# Side-chain swaps in a minibinder against a DUSAM domain

A phenylalanine lay near the middle of the modelled binding site on this target, a DUSAM domain-containing protein from Archangiaceae. Around it ran a helical, largely nonpolar surface bordered by arginines. All structures and changes in binding described here came from computation, not experiment.

Target sequence: MRALLRRTAPTAAINEAETEEALKSPEGAEALMGMVLSRFRESARRFLNSMYRMTSLRDSGDIEGACQQMCDVLAVEVVPRFRQAAEEQLKGLK

Starting binder sequence: MVTKAQKFLNSLIDVLIEVLREVFKEARKKTGKPIPPEVIRRARKFIRSIMEAFIEIVKEEDPEFTEETKEEILKRIDEAFEEIFKEFSS

The predicted pose of the binder on its target:
Amino acid sequence: MRALLRRTAPTAAINEAETEEALKSPEGAEALMGMVLSRFRESARRFLNSMYRMTSLRDSGDIEGACQQMCDVLAVEVVPRFRQAAEEQLKGLK
Amino acid sequence: MVTKAQKFLNSLIDVLIEVLREVFKEARKKTGKPIPPEVIRRARKFIRSIMEAFIEIVKEEDPEFTEETKEEILKRIDEAFEEIFKEFSS
């Protein structure tokens, strides 16, 4: 489990210092896993809402508004995988 | 036997699907319309992409993780999306 958390925490934008502090105890490790899941919940909600709005705007002919939905994600998103997903949606619009 | 790594992957699936259902319920409530199938397909690709990335990490870290277990996890996602299509696209 510890090695898994060391590999997954960066994907949730949790730095090495936070990770190693949490891994000092079993309670910290469980909390770290909860934090990883919580960050993905937040990021997934942000991306999925914006993707829905993007497709609606695109279908109405508002390509600039559709692009803005993904740009708004990129303005606040720190989780690398979710940034990549937003960038892929932008490329598909253009 | 389900390992701690497999429990993590199952928890991640649960979180992502729960969030997706919440998003789609809110969107349907606001618009009064079904969720377009394209949006559901994009959501499926998105969730599968995330899970495949974590499956690769787990594969490297958990010697008990097999290709059979990988297929079971991906099947759970596909089965969840069959239900999501039925619920939201009509």

The 90-residue binder met the target mainly through its first two helices. Each variant was built on the best design so far, called the parent, and compared with it.

## Threonine in place of Ser11, valine in place of Arg42

Binder Ser11, in the first helix, touched target Leu37. Arg42, in the second, lay against target Met51 and hydrogen-bonded to Gln89, but sat near the like charge of Arg58. With threonine and valine there, we expected stronger binding, and this variant became the parent.

Thr11 kept Leu37 and Val42 kept Met51, while binder Thr31 and Ile35 picked up target Tyr52. Relief of charge repulsion may have helped, although neither swap was tested alone.

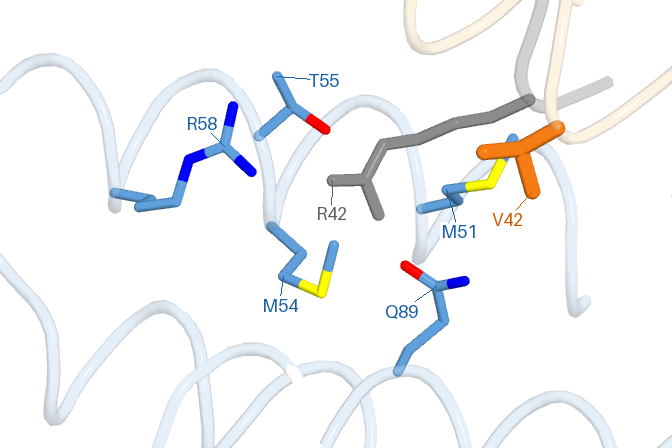
Valine in place of binder Arg42 near target Met51, Arg58 and Gln89, with the old side chain gray, the new one orange and target residues blue. These views use one predicted model apiece and draw its polar contacts as dashes; only those that persist from model to model count as bonds in the text.

## Valine in place of Leu16 and Ala53

Binder Leu16 only grazed target Phe40 and Ala44, and Ala53 only brushed Arg81. Changing both to valine was predicted to hurt binding badly.

Val16 had no lasting target contact, and Val53 remained marginal. These small differences hardly explained the result; valine's poor fit to helices may have mattered.

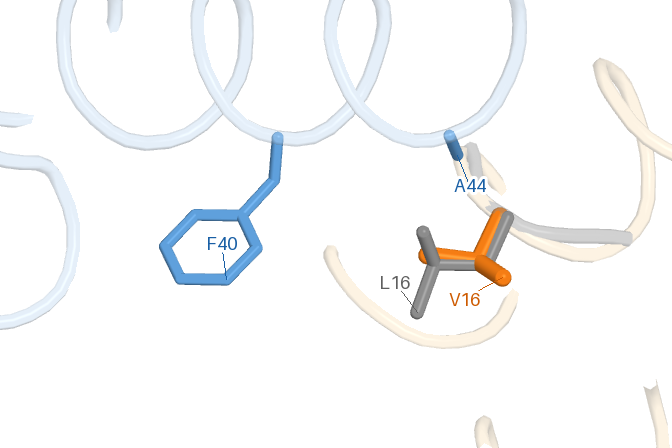
Valine in place of binder Leu16, with target Phe40 and Ala44.

## Arginine in place of Ala5, tryptophan in place of Leu12

In the binder's first helix, Ala5 skimmed target Met1 and Leu4, while Leu12 rested on Leu37 and Phe40. The arginine and tryptophan pair was flagged as probably far looser than the parent.

Arg5 reached target Leu4 and Trp12 added Val36, but binder Phe8 lost target Leu37. Tryptophan may have crowded its neighbours, though the arginine could also have contributed.

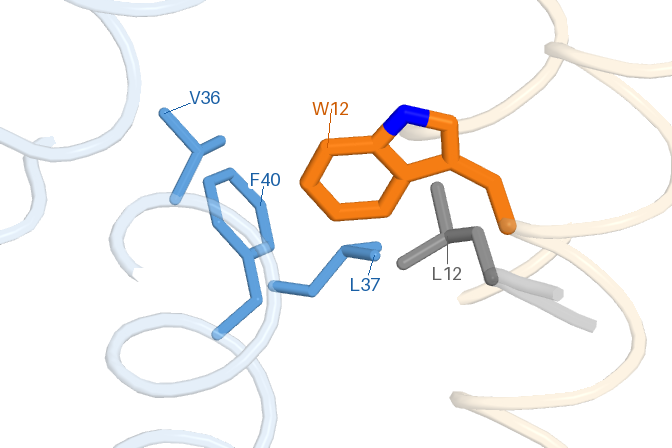
Tryptophan in place of binder Leu12, with target Val36, Leu37 and Phe40.

## Proline in place of Glu22, phenylalanine in place of Ile35

Binder Glu22 formed a salt bridge with target Arg45, and Ile35, in the loop after the first helix, touched Tyr52. The computed verdict on proline and phenylalanine here was strongly detrimental.

Phe35 still met target Tyr52, whereas Pro22 made no stable contact. Proline was the likelier cause, since it removed the charge pair and cannot donate the backbone hydrogen bond a helix needs.

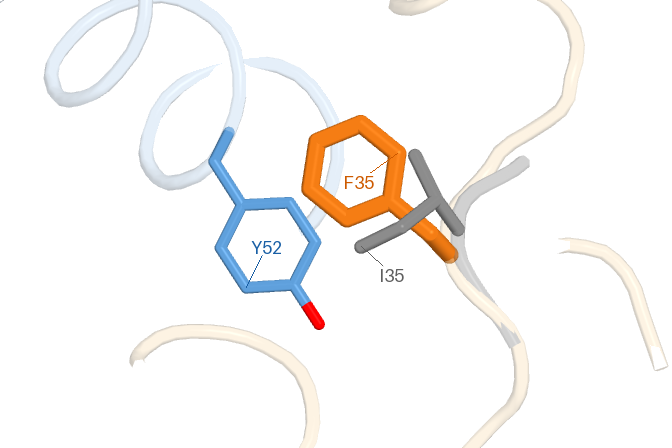
Phenylalanine in place of binder Ile35, with target Tyr52.

## Serine in place of Val23

Binder Val23, in the first helix, nestled against target Arg45, Leu48 and Asn49. The serine swap compromised predicted affinity.

Ser23 kept Leu48 and hydrogen-bonded to Asn49, but no longer reached Arg45. The new bond apparently did not make up for losing valine's branched, nonpolar bulk.

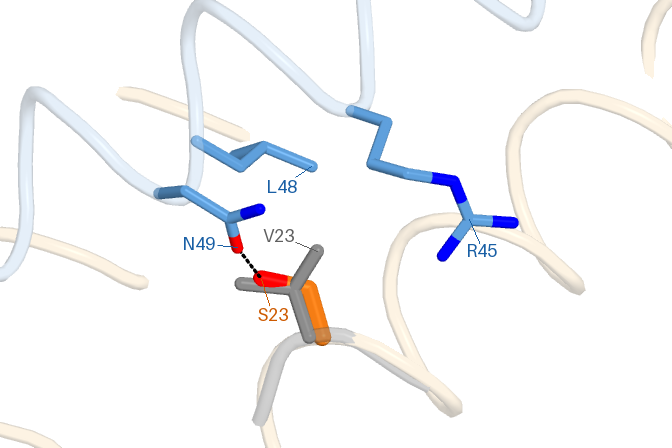
Serine in place of binder Val23, with target Arg45, Leu48 and Asn49.

## Threonine in place of Phe8

Early in the binder's first helix, Phe8 covered target Met33, Val36 and Leu37. With threonine there, modelled binding went down sharply.

The threonine reached only Met33, and binder Thr11 also lost target Leu37. A short, polar side chain probably left much of this hydrophobic patch unfilled.

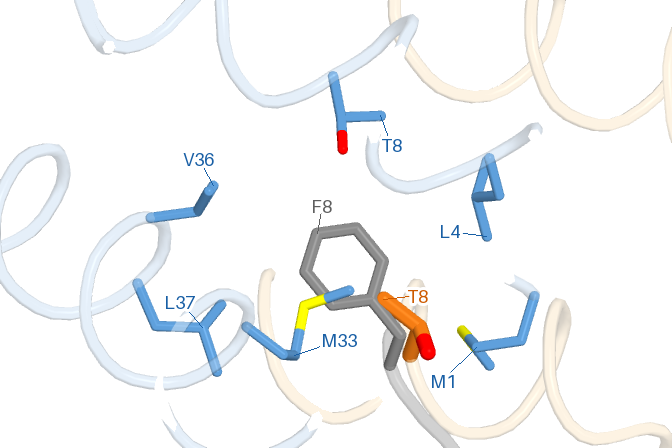
Threonine in place of binder Phe8, with target Met33, Val36, Leu37 and nearby residues.

## Glutamine in place of Glu60, arginine in place of Glu61

Both glutamates, at the end of the binder's second helix, formed salt bridges with target Arg7, and Glu61 also lay against it. For the glutamine and arginine variant, we expected much weaker binding than the parent's.

Gln60 retained a hydrogen bond to Arg7, while Arg61 brought a positive charge close to it. Exchanging attraction for repulsion was the likely cost.

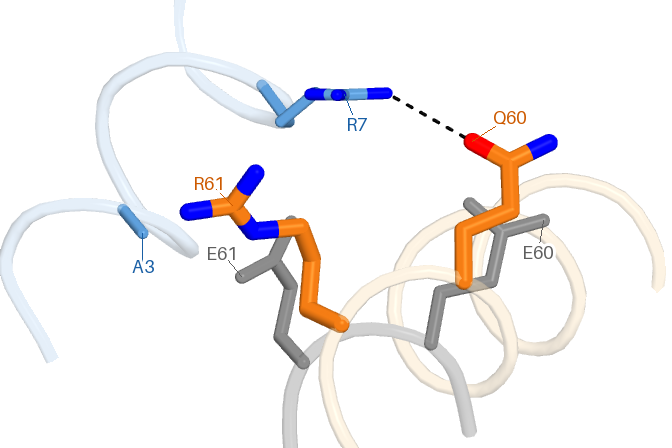
Glutamine and arginine in place of binder Glu60 and Glu61, with target Ala3 and Arg7.

## Threonine in place of Val23, aspartate in place of Glu60

Binder Val23 contacted target Arg45, Leu48 and Asn49, and Glu60 paired with Arg7. Introducing threonine and aspartate was computed to be neutral for binding, so the parent stayed.

Asp60 preserved the salt bridge, and Thr23 held Leu48 and Asn49. Like serine, threonine lost target Arg45, which suggested that valine's branched shape mattered more than that particular contact.

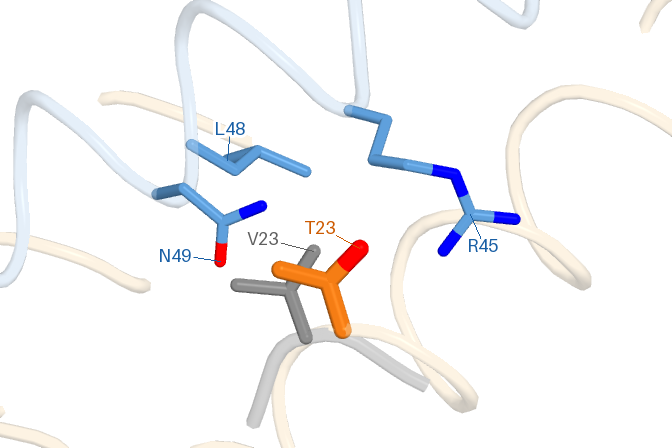
Threonine in place of binder Val23, with target Arg45, Leu48 and Asn49.

## Valine in place of Leu12, asparagine in place of Glu61

Binder Leu12 sat on target Leu37 and Phe40, while Glu61 both touched and charge-paired with Arg7. The valine and asparagine variant was flagged as probably much looser.

Val12 just grazed Leu37, and Asn61 scarcely reached Ala3 and Arg7. Binder Ile50 also lost target Phe40. Both replacements seemed too short, and their effects could not be separated.

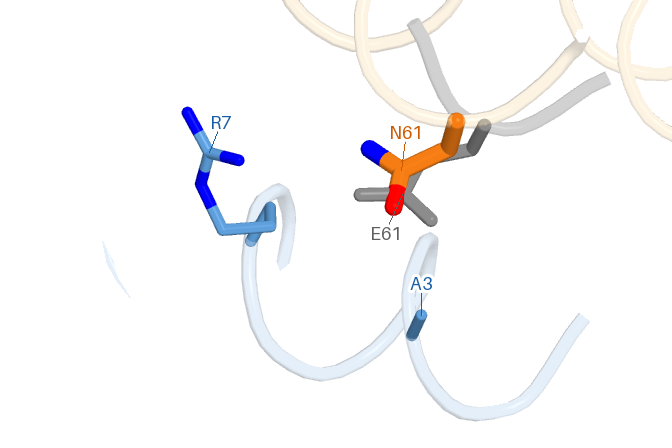
Asparagine in place of binder Glu61, with target Ala3 and Arg7.

## Histidine in place of Phe8, tryptophan in place of Val58

Binder Phe8 lay across target Met33, Val36 and Leu37, and Val58, in the second helix, touched Leu4. Histidine and tryptophan together drew a computed verdict of detrimental.

His8 kept only Met33, while Trp58 touched both Leu4 and Met33. The smaller, more polar ring probably suited the patch poorly, and tryptophan's added reach did not rescue the pair.

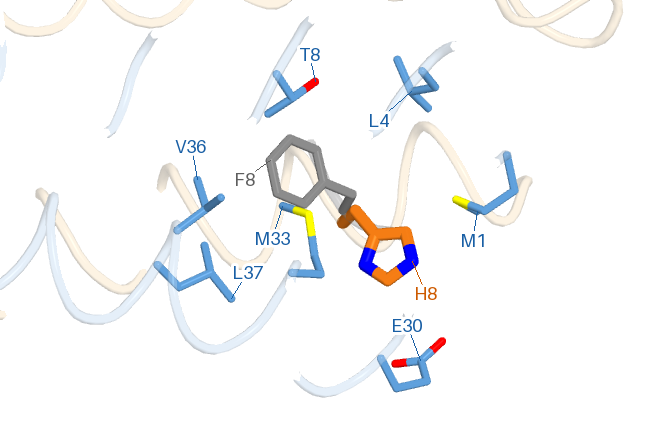
Histidine in place of binder Phe8, with target Met33, Val36, Leu37 and nearby residues.

## Tyrosine in place of Lys4, alanine in place of Ile57

Binder Lys4 touched target Met1, and Ile57, in the second helix, leaned on Arg7 and Thr8. Swapping in tyrosine and alanine reduced predicted affinity.

Tyr4 found no consistent partner, and Ala57 kept only Arg7. Either loss of packing could have been responsible.

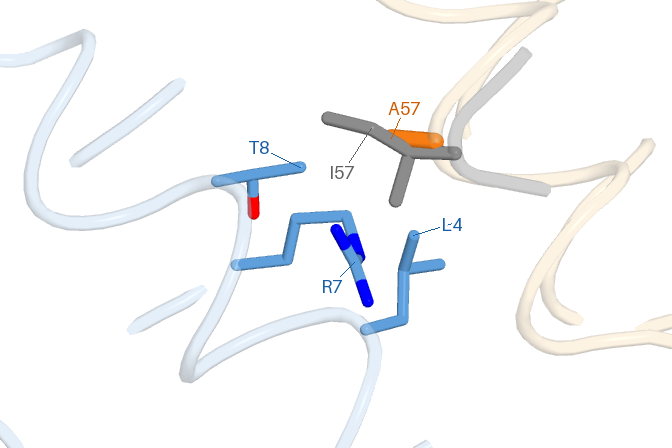
Alanine in place of binder Ile57, with target Leu4, Arg7 and Thr8.

## Phenylalanine in place of Leu12

Binder Leu12 bridged target Leu37 and Phe40. With phenylalanine there, modelled binding stayed put, and the parent was retained.

Phe12 touched the same residues. The position apparently had room for a flat hydrophobic ring but gained nothing from it.

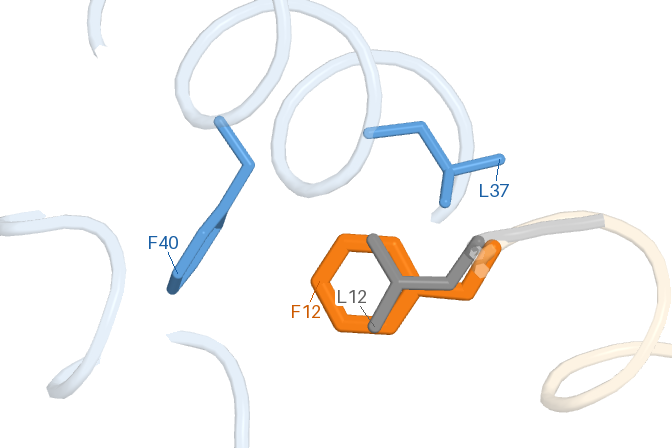
Phenylalanine in place of binder Leu12, with target Leu37 and Phe40.

## Glutamate in place of Val42, leucine in place of Glu61

Binder Val42 rested on target Met51, and Glu61 made its salt bridge with Arg7. For the glutamate and leucine variant, we expected binding on par with the parent's, and neither swap was kept.

Glu42 still touched Met51, while Leu61 lay against target Ala3, Leu4 and Arg7. Nonpolar packing may have replaced the salt bridge, though opposing effects of the two swaps could also have cancelled.

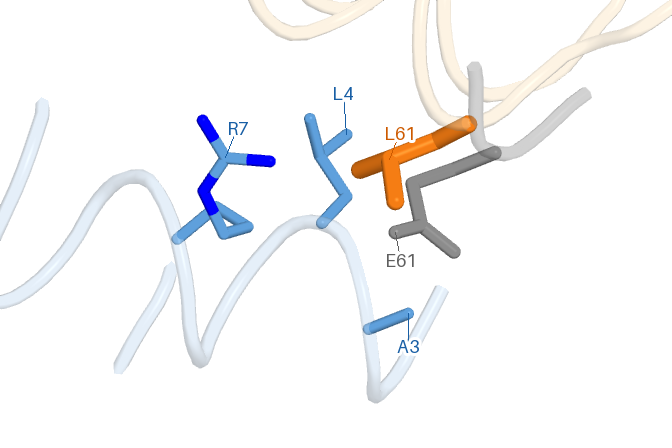
Leucine in place of binder Glu61, with target Ala3, Leu4 and Arg7.

## Aspartate in place of Glu22, histidine in place of Val23

Binder Glu22 paired with target Arg45, and neighbouring Val23 touched Arg45, Leu48 and Asn49. The change to aspartate and histidine was predicted to hurt binding severely.

Asp22 lost the salt bridge, probably for lack of reach. His23 kept Leu48 and hydrogen-bonded to Asn49, but neither residue now held Arg45. As with serine, a bond to Asn49 brought no evident benefit.

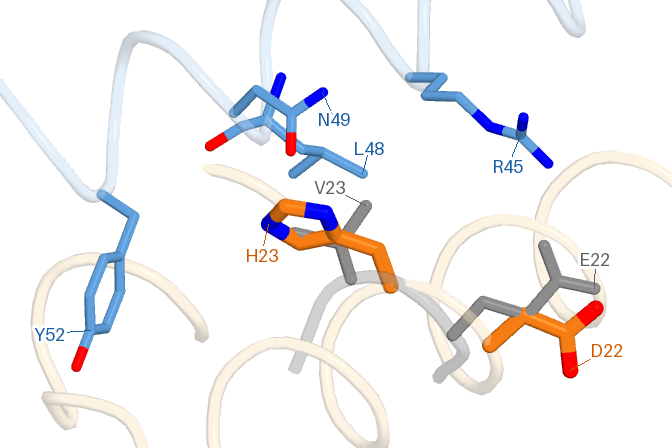
Aspartate and histidine in place of binder Glu22 and Val23, with target Arg45, Leu48, Asn49 and Tyr52.

## Tyrosine in place of Phe8

The ring of binder Phe8 contacted target Met33, Val36 and Leu37. Tyrosine was flagged as probably tighter, and this variant became the parent.

Tyr8 gave up Val36 but kept Met33 and Leu37, added target Leu4, Leu5 and Thr8, and hydrogen-bonded to that threonine. Binder Ile57 and Glu61 also gained target Leu4. The hydroxyl likely anchored the ring against the target's first helix without sacrificing hydrophobic bulk.

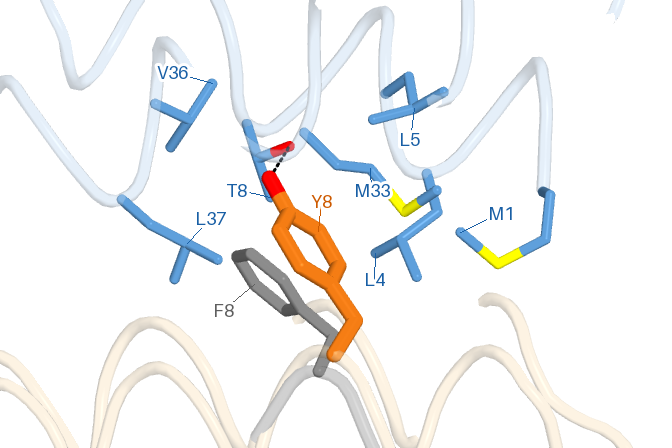
Tyrosine in place of binder Phe8, with target Leu4, Leu5, Thr8, Met33, Val36 and Leu37.

## Leucine in place of Tyr8

Binder Tyr8 spanned target Leu4, Leu5, Thr8, Met33 and Leu37, with its hydrogen bond to Thr8. The computed verdict on leucine was detrimental.

The leucine retained Leu4, Met33 and Leu37 but lost Leu5 and Thr8, and binder Ile57 and Val58 lost target Leu4. Hydrophobicity alone apparently could not match tyrosine's length and hydroxyl.

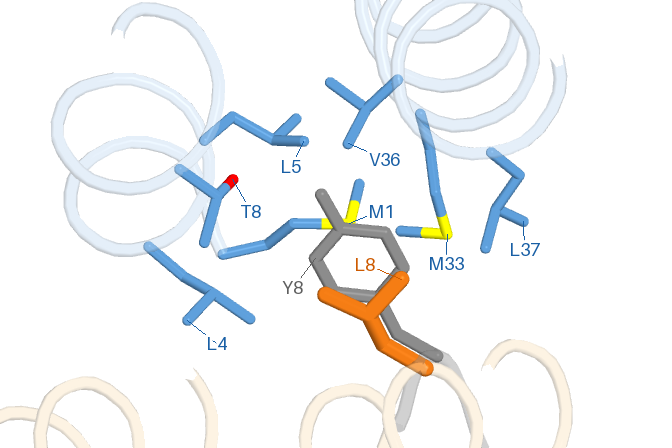
Leucine in place of binder Tyr8, with target Leu4, Leu5, Thr8, Met33 and Leu37.

## Threonine in place of Val39

Binder Val39, early in the second helix, sat against target Thr55. The threonine swap left predicted affinity about the same and was not kept.

Thr39 hydrogen-bonded to Thr55, while binder Glu38 lost its salt bridge with target Arg58. Gains and losses may have balanced at this polar edge.

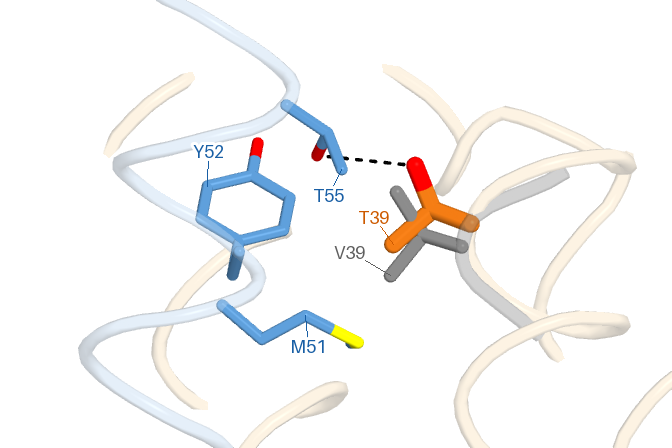
Threonine in place of binder Val39, with target Met51, Tyr52 and Thr55.

## Glutamate in place of Ala5, alanine in place of Ser89

Binder Ala5 lightly brushed target Met1 and Leu4, and Ser89, in the third helix, lay clear of the target. With glutamate and alanine, modelled binding held level, so the parent stood.

Glu5 touched both residues and hydrogen-bonded to the Met1 backbone, while Ala89 remained out of contact. A bond to an exposed chain end was perhaps worth little.

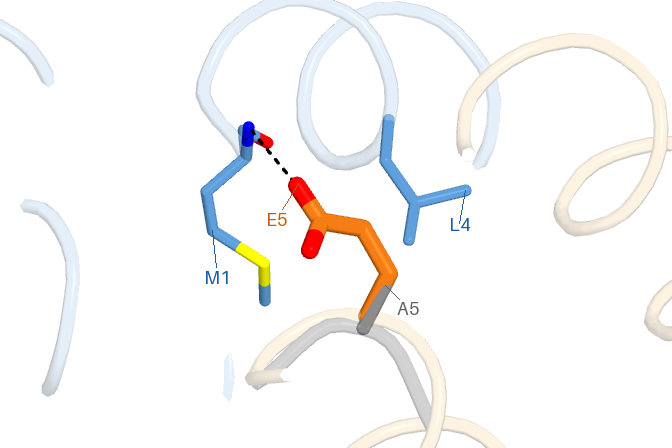
Glutamate in place of binder Ala5, with target Met1 and Leu4.

## The resulting design

The best design carried tyrosine in place of Phe8, threonine in place of Ser11 and valine in place of Arg42. It was predicted to bind far better than the start, through a confidently modelled interface.

Final binder sequence: MVTKAQKYLNTLIDVLIEVLREVFKEARKKTGKPIPPEVIRVARKFIRSIMEAFIEIVKEEDPEFTEETKEEILKRIDEAFEEIFKEFSS

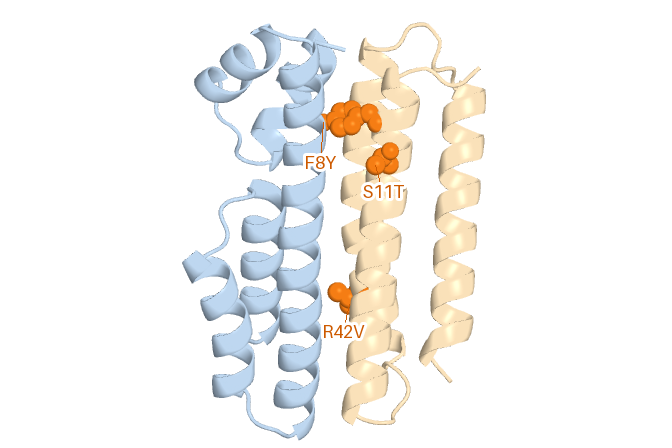
The final complex, with the target pale blue, the binder pale orange and side chains that differ from the start as orange spheres.

## What the target wanted

The predictions favored a well-filled hydrophobic core. Binder position 8 did best with tyrosine, spanning target Leu4 to Leu37 and bonding to target Thr8; threonine, leucine and a histidine-containing pair all fell short. Position 12 suited leucine or phenylalanine over target Leu37 and Phe40, while variants with valine or tryptophan fared poorly. Position 23 favored a small branched residue against target Leu48. Binder Leu16 and Ile57 seemed worth keeping, though each was changed only in a pair, and Phe46, Ile50 and Phe54 lined the core untested.

At the rim, the predictions favored glutamate at binder position 22 for target Arg45, an acid at 60 for Arg7, and glutamate or possibly leucine at 61. They argued against positive charges facing target Arg7 or Arg58, proline within the first helix, and giving up close packing merely to gain a hydrogen bond.